Biochemist: The target is a Bacteroidota ectoine hydroxylase-related dioxygenase of the phytanoyl-CoA dioxygenase (PhyH) family: MKATPLTEQQIEFYNTNGYLVVEDLISPEEVQQYKALYDDFLAGKINVGTNRSDLGADLGNSEKVENITQIMWPSDFIPELLVMPYHLRALAISKQLMGEDSEMDFDMLINKSPFTNTITPWHQDEAYWLNVPDKRATSCWLSLDYATLDSGCMWFVPGSNLREVRQHAFAAKKGGALSCNASEDEGVSVELKPGSCTFHHGRTLHYSRGNSTGGNRRAFIINFRPADMIRYEREHGFDHGKQNAGNRQLQNDEFAK

The starting design is a 63-residue minibinder: NKEKLKVLRAHLEKLQKMQKELQEYLKEAKEDGDKEDAAQAQFFLNMVNGYIRGAQKGIAALQ

Modelled complex:
């Protein structure tokens, strides 16, 4: 049940490059259990209301299958997730990367549907978050499928965690370009087998290609922050779209000790 | 709550600036027939809209 201790070299790699690959965080049997829960979410068997959105939604045609399904706070709807292997092992690793005060900030599901070919553009997560005094953050990105170049694996710009957050301003197309853009020449791709994951810092610039394969690419993300900063965010009304305050209270009780 | 509202309102203002810029970019990408640029702008717009809704709910809760 416990995650393997990280080596000093792994921790140094994370601090220097802004990401870390952790192979086999969960077993193949555990992957199948998570796939079953994930598919219940995707099929709509669990009513998540407005916590579900399509990040690739086309404004002009609502009849298409969802391109990039985002489900925020799956642990609000299935609280058992908070004590299952993925959440526990990811938390244990996050403490080694970030400090013993690391706690789960939020979780989410991100699925790229077959043949959608819709990219997740280059971005840094911190650009969208409430400004807080302590900038420590790490996101665990767990793949439940083969994450390949063709299915939309992650790309990172090494060292971007050590630089200023790029301006996420979007100038008018005729007079400018997306100002947060990077290129694949700056980045490294990280292919993963099912049950493997990456951790990336909140400032690490990242992206993924579209899914040109016939299968889903199901990612399960947990974001970790210092406990004091999670409390600061919640006191300032920022909770990443949480609808069920009861699950937030349960999470805090488990980790505040 | 007055200081907390000030912080959250400043954040909402940042998000709304991003939203406006993305709406203009998306409009121009559609006019030019640039499907990839339109999809990228739409992705960011969908994400920013989610954060805007969250900030608005937080402001209502703090008032």
């Amino acid at each position: 049940m416990k995650a393997t201790p990280l080596t000093e070299q792994q921790i140094e790699f994370y601090n220097t490059n802004g990401y870390l690959v952790v192979e086999d965080l969960i077993s193949p049997e555990e992957v199948q259990q998570y796939k079953a829960l994930y598919d219940d979410f995707l099929a709509g068997k669990i009513n998540v209301g407005t916590n579900r959105s399509d990040l690739g939604a086309d404004l002009g045609n609502s009849e298409k299958v969802e391109n990039i399904t985002q489900i925020m706070w799956p642990s609000d709807f299935i609280p058992e997730l908070l004590v299952m292997p993925y959440h526990l092992r990811a938390l244990a690793i996050s403490k080694q990367l970030m400090g013993e005060d690391s706690e789960m900030d939020f979780d989410m599901l991100i699925n790229k549907s077959p043949f959608t070919n819709t990219i997740t553009p280059w971005h840094q997560d911190e650009a969208y978050w409430l400004n807080v005094p302590d900038k420590r953050a790490t996101s665990c990105w767990l793949s439940l499928d083969y994450a390949t170049l063709d299915s939309g694996c992650m790309w990172f710009v090494p060292g971007s965690n050590l630089r200023e957050v790029r301006q996420h301003a979007f100038a008018a197309k005729k007079g400018g370009a997306l100002s947060c853009n990077a290129s694949e020449d700056e980045g490294v791709s990280v292919e993963l087998k099912p049950g493997s994951c990456t951790f990336h810092h909140g400032r690490t610039l990242h992206y993924s290609r579209g899914n040109s394969t016939g299968g889903n690419r199901r990612a399960f993300i947990i974001n970790f922050r210092p406990a004091d900063m999670i409390r600061y965010e919640r006191e300032h009304g920022f909770d990443h779209g949480k609808q069920n305050a009861g699950n937030r209270q349960l999470q805090n009780d488990e980790f505040a000790k | 709550n007055k200081e907390k509202l000030k912080v959250l309102r400043a954040h909402l203002e940042k998000l709304q600036k991003m939203q406006k810029e993305l709406q203009e970019y998306l409009k121009e990408a559609k006019e030019d027939g640039d499907k990839e640029d339109a999809a990228q702008a739409q992705f960011f717009l969908n994400m920013v809209n989610g954060y805007i809704r969250g900030a608005q709910k937080g402001i209502a809760a703090l008032q």

Where do they meet?

Structural biologist: Two binder helices lie across a site made mostly of loops. Binder Met18, Met47, Val48 and Tyr51 surround target Tyr128, while binder Phe43 and Phe44 cover target Pro121. Every structure and binding effect here is computed rather than measured.

Biochemist: With that design as the reference, does E21G make the binder less effective?

Structural biologist: No, it is predicted to be more effective, and becomes the reference. In helix 1, Glu21 rests against target Ala169 and Phe170, hydrogen-bonding to the latter's backbone; glycine only grazes Phe170. However, binder Lys30 gains a salt bridge to target Asp58, and binder Gln42 reaches target Ala57. Removing the side chain may let the binder settle differently.

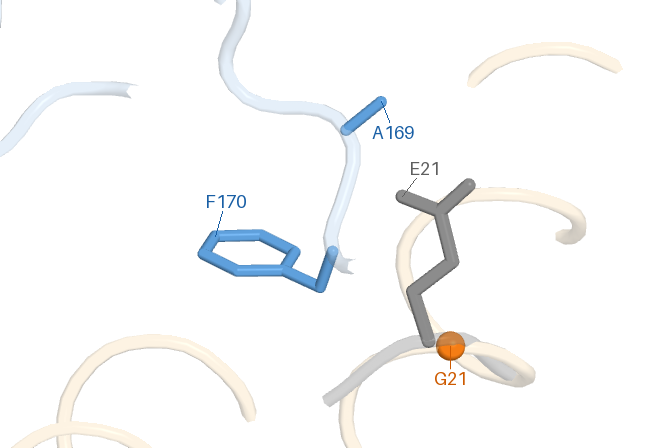
E21G beside target Ala169 and Phe170, with the old side chain gray, the new orange and target residues blue. Only one of the repeated predictions is pictured each time, with dashes for its possible hydrogen bonds; only those that persist from model to model count as bonds in the text.

Biochemist: Do F43W and K57M together weaken binding?

Structural biologist: No, predicted binding looks unaffected, so the reference stays. In helix 2, Trp43 keeps phenylalanine's contacts with target Leu55, Thr120 and Pro121, exchanging Ile68 for His123. Binder position 57 only skims the target as either lysine or methionine.

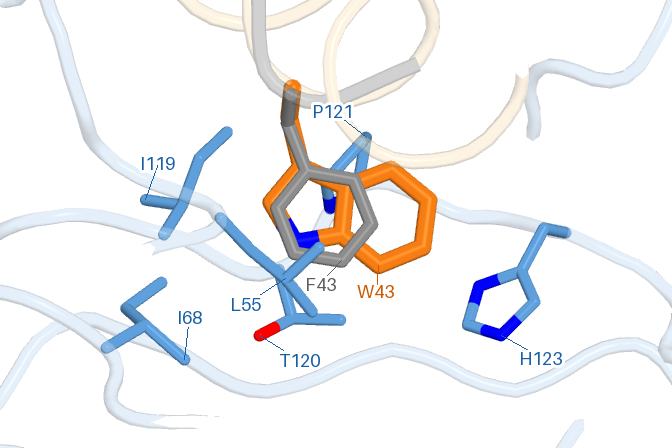
F43W among target Leu55, Ile68, Pro121 and His123.

Biochemist: What would you anticipate from L62A?

Structural biologist: A decline in predicted binding, so it is dropped. Leu62, at the end of helix 2, brushes target Glu235, His236 and Gly237, whereas alanine makes no lasting contact. Such light contacts hardly explain the loss.

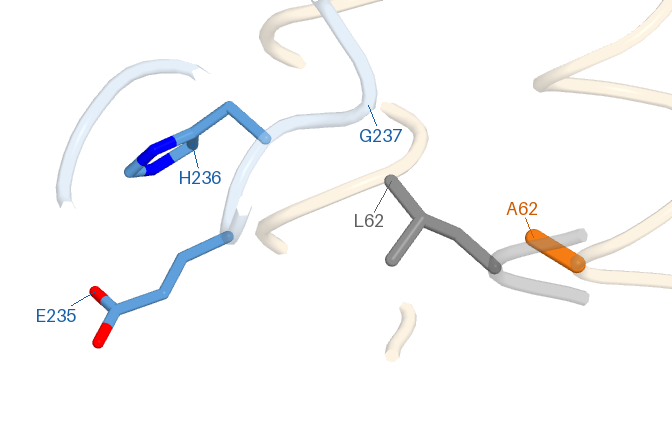
L62A near target Glu235, His236 and Gly237.

Biochemist: Would L22E with F43Y give a stronger or weaker binder?

Structural biologist: Weaker, by prediction, and neither is kept. Glu22 in helix 1 still meets target Phe170, and Tyr43 retains phenylalanine's partners, but salt bridges to target Asp58 and Lys173 disappear elsewhere. Polar groups may be costly against these largely nonpolar surfaces, though either mutation could be responsible.

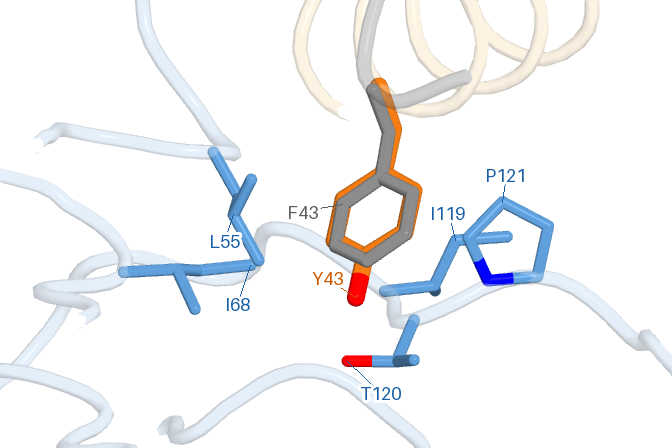
F43Y among target Leu55, Ile68, Thr120 and Pro121.

Biochemist: Is K4Q with V48R favourable or unfavourable?

Structural biologist: Strongly unfavourable in the model, so both are discarded. Gln4 in helix 1 stays against target Glu235 and His236, adding a hydrogen bond to the Glu235 backbone. Arg48 in helix 2 loses valine's contact with target Tyr128. I suspect a long, charged side chain disrupts that hydrophobic cluster, but this variant cannot separate the two effects.

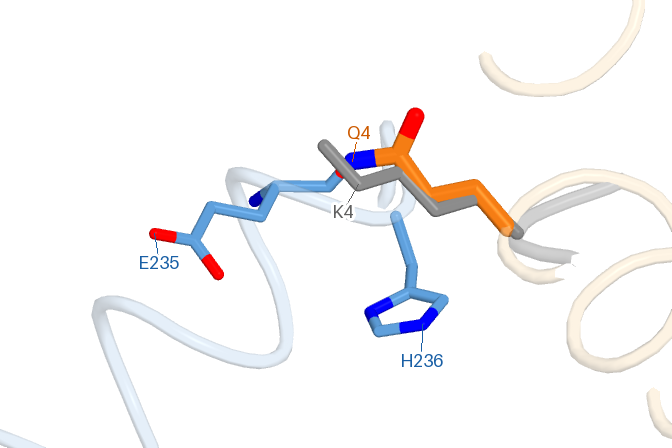
K4Q beside target Glu235 and His236.

Biochemist: Does D34S with L62A render the binder less effective?

Structural biologist: Yes, it is predicted to bind less well, and the reference stands. Serine in the binder's loop gives up Asp34's salt bridge to target Lys173, and Ala62 again loses touch with the target. L62A is unfavourable alone, so the cost of D34S is unclear.

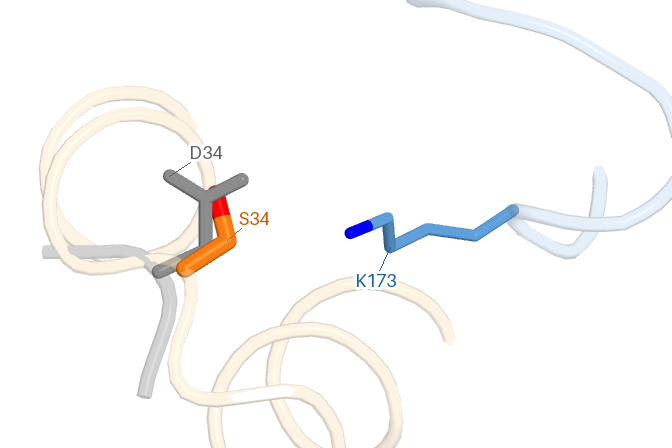
D34S near target Lys173.

Biochemist: Do Q42F and F43I weaken binding?

Structural biologist: Yes, in the model they do, so neither stays. On helix 2, Phe42 leaves target Ala57 and Asp58 for Leu59. Ile43 keeps target Pro121 and reaches Leu59 and Thr118, but loses Leu55, Ile68 and Thr120. A smaller, branched side chain may cover that patch less well than a ring.

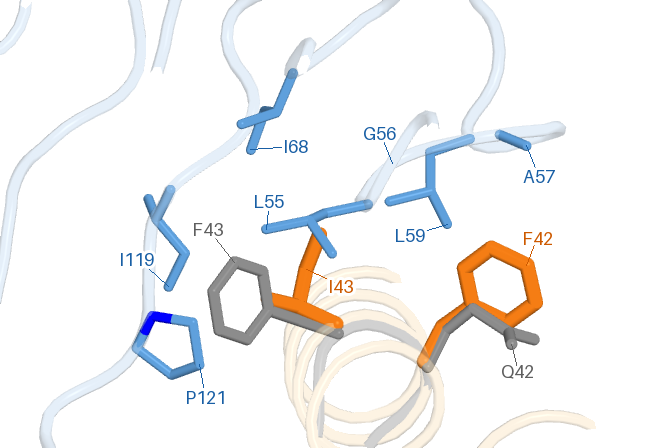
Q42F and F43I among target Leu55, Ala57, Leu59, Ile68 and Pro121.

Biochemist: What would you expect from Q42Y alone?

Structural biologist: A decline in computed binding, so Gln42 stays. Tyrosine hydrogen-bonds to target Asp58 but lacks glutamine's contact with target Ala57. Despite the new bond, a rigid ring may fit this loop less well than a flexible chain.

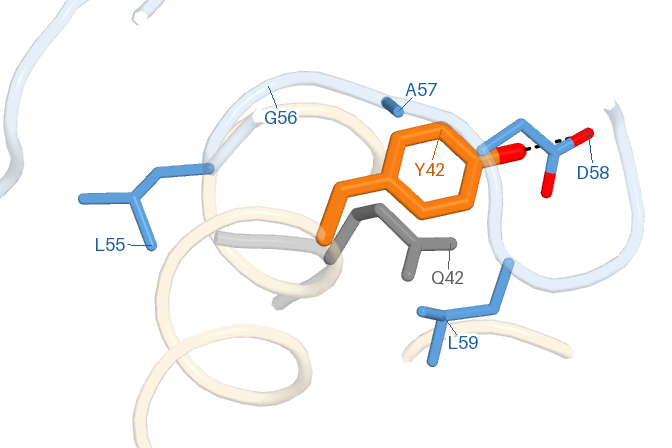
Q42Y beside target Ala57, Asp58 and Leu59.

Biochemist: Would K30R make a stronger or weaker binder?

Structural biologist: Neither; the prediction is comparable, and Lys30 remains. Both side chains bridge from helix 1 to target Asp58, suggesting that either positive group serves.

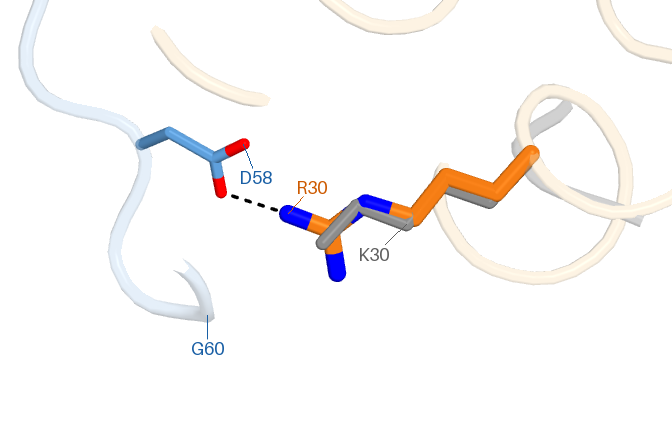
K30R near target Asp58 and Gly60.

Biochemist: Is Q42R with F43W favourable or unfavourable?

Structural biologist: Favourable, by prediction, and this variant becomes the reference. Arg42 gives up target Ala57 but stays against Asp58, whose charge complements it. Trp43 again trades target Ile68 for His123, and binder Tyr51 gains a hydrogen bond to target His240. F43W is neutral alongside K57M, which points toward arginine or the combination, but neither mutation is isolated.

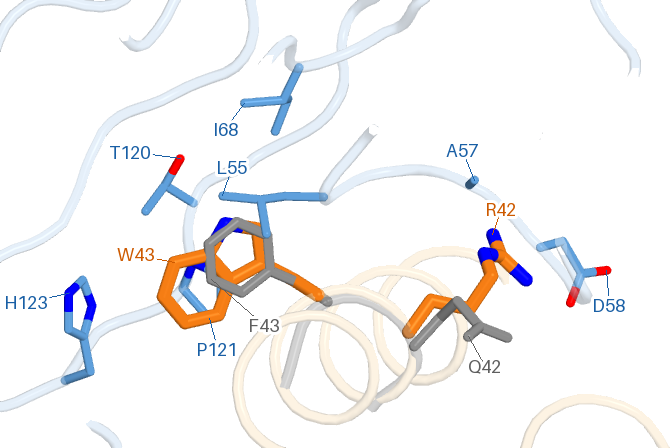
Q42R and F43W among target Leu55, Asp58, Pro121 and His123.

Biochemist: Do G54H and L62S make the binder less effective?

Structural biologist: No, it is modelled as about equally effective, so the reference holds. In helix 2, Gly54 scarcely reaches target Gly237, while histidine lies against target His240 and Gly241. Ser62 loses leucine's contact with target His236. A gain and a loss may cancel.

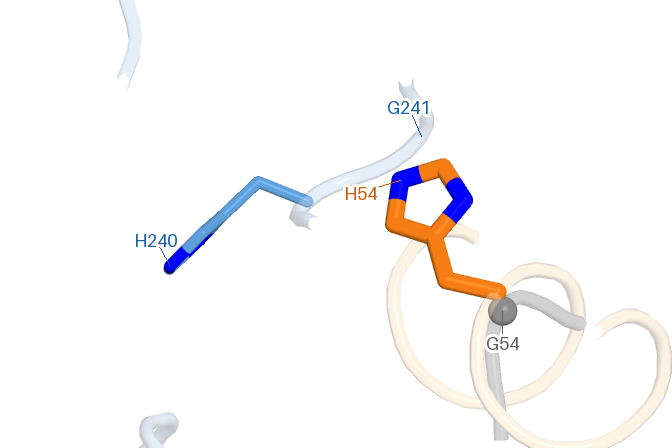
G54H beside target His240 and Gly241.

Biochemist: Does D34V with F44P weaken binding?

Structural biologist: Yes, predicted binding falls sharply, and both are rejected. Val34 loses the salt bridge to target Lys173. Phe44 nestles among target Pro121, His123, Tyr128, Phe170 and Cys180, of which proline keeps only Pro121. Proline also lacks a backbone amide hydrogen and may distort helix 2, though the two mutations' shares are unknown.

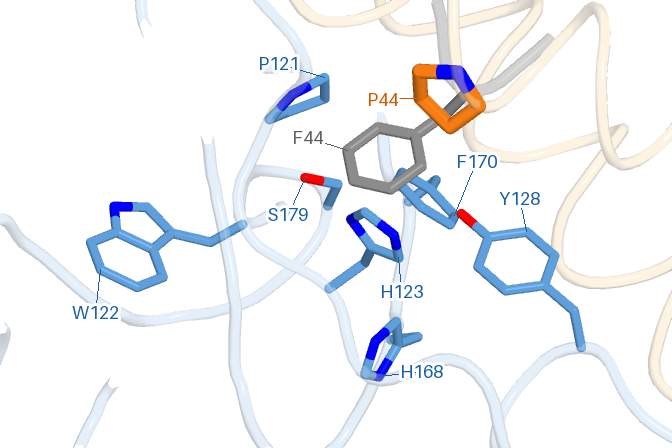
F44P among target Pro121, His123, Tyr128 and Phe170.

Biochemist: What outcome would you anticipate for A61R?

Structural biologist: Essentially no predicted change, so it is not adopted. Ala61, late in helix 2, has no stable partner, while arginine pairs with target Asp239. Taking those charges out of water may cost what the salt bridge returns.

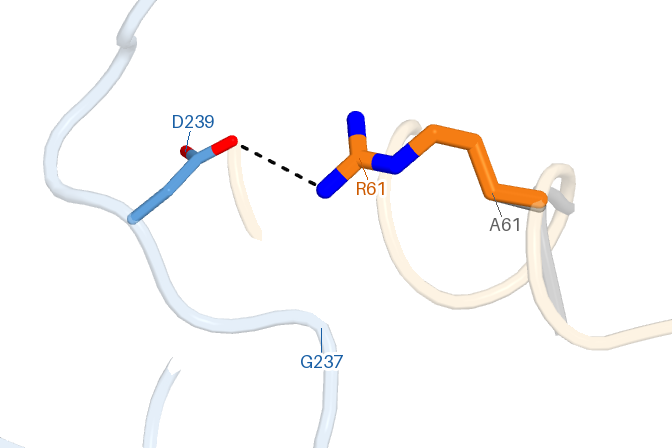
A61R near target Gly237 and Asp239.

Biochemist: Would you call an A29Q variant stronger or weaker?

Structural biologist: Neither; computed binding is similar, and Ala29 stays. This helix 1 alanine only grazes target Lys173, and glutamine finds no steady partner. Contacts with target Lys173, Leu178 and His236 lapse elsewhere without evident cost.

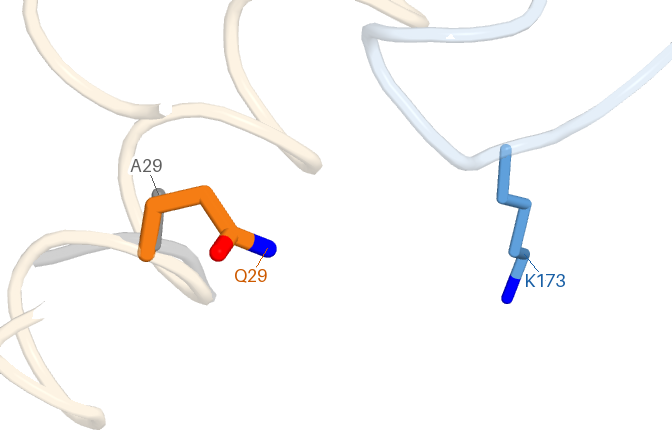
A29Q near target Lys173.

Biochemist: Is D32Q favourable or unfavourable?

Structural biologist: It looks neutral in the model, so the reference is unchanged. Glutamine removes Asp32's salt bridge from the end of helix 1 to target Lys173. Nearby binder Asp34 also pairs with that lysine, perhaps making Asp32 redundant.

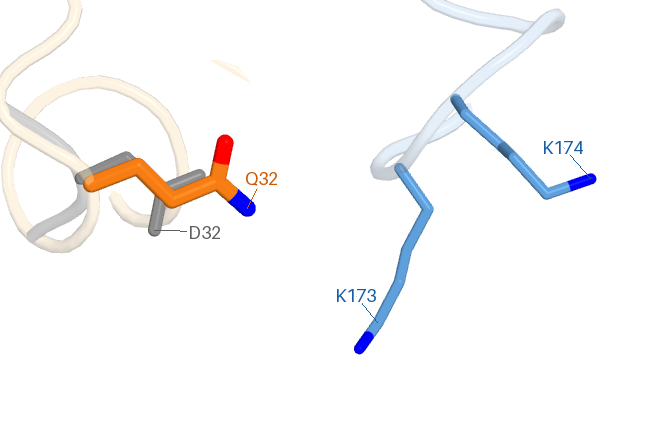
D32Q near target Lys173 and Lys174.

Biochemist: Do H11Y and G54W render the binder less effective?

Structural biologist: No, predicted binding improves, and this becomes the reference. In helix 1, Tyr11 keeps histidine's hydrogen bond to the target Tyr128 backbone and its contacts with Trp129 and Leu130, adding packing against Tyr128 and Phe238. Trp54 spreads over target Met72, Phe238, His240 and Gly241, where glycine offers almost nothing. Binder Tyr51 shifts from target His240 to Trp129. The larger rings plausibly fill spare space, though neither earns the credit alone.

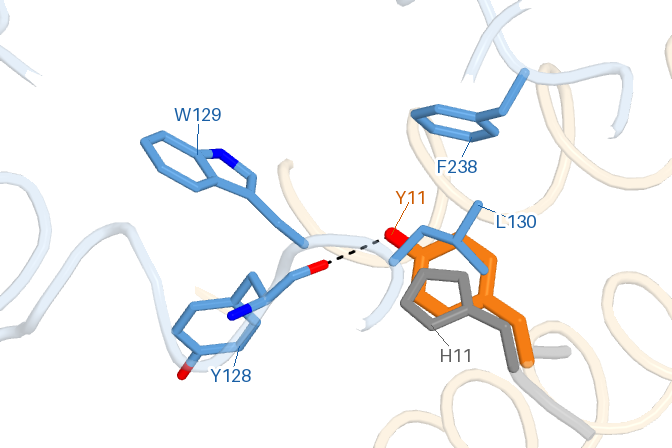
H11Y among target Tyr128, Trp129, Leu130 and Phe238.

Biochemist: On this reference, does A61R weaken binding?

Structural biologist: No, modelled binding again looks unaffected, and Ala61 remains. Unlike alanine, arginine bridges to target Asp239 and hydrogen-bonds to the Gly237 backbone. Binder Lys57 loses its bond to the target Lys242 backbone, possibly offsetting that.

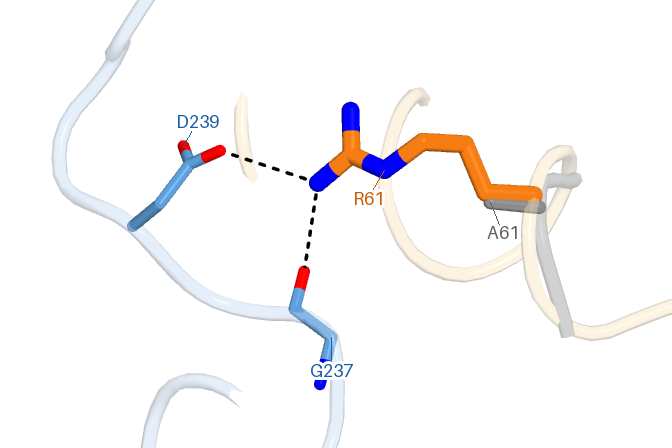
A61R beside target Gly237 and Asp239.

Biochemist: Which design comes out best?

Structural biologist: The one carrying H11Y, E21G, Q42R, F43W and G54W, predicted to bind far better than the start, with a confidently modelled interface: NKEKLKVLRAYLEKLQKMQKGLQEYLKEAKEDGDKEDAAQARWFLNMVNGYIRWAQKGIAALQ

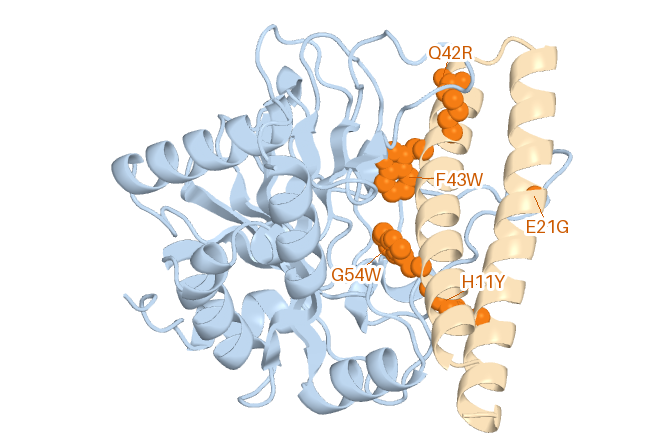
The final complex, with the target pale blue, the binder pale orange and side chains that differ from the start as orange spheres.

Biochemist: So what does this target want from a binder?

Structural biologist: The predictions favour broad aromatic packing: binder Tyr11, Tyr51 and Trp54 around target Phe238, and binder Trp43 and Phe44 over target Pro121 and His123. Nonpolar Met18, Met47 and Val48 enclose target Tyr128, and binder Asn46 hydrogen-bonds to the backbone around target Leu55. The predictions also favour glycine over glutamate at binder position 21, and flexible, positive side chains at 30 and 42, facing target Asp58.

They disfavour aromatic rings at 42, alanine at 62 and, most strongly, the paired mutations that include Pro44 or Arg48. An extra salt bridge from position 61 brings no predicted gain.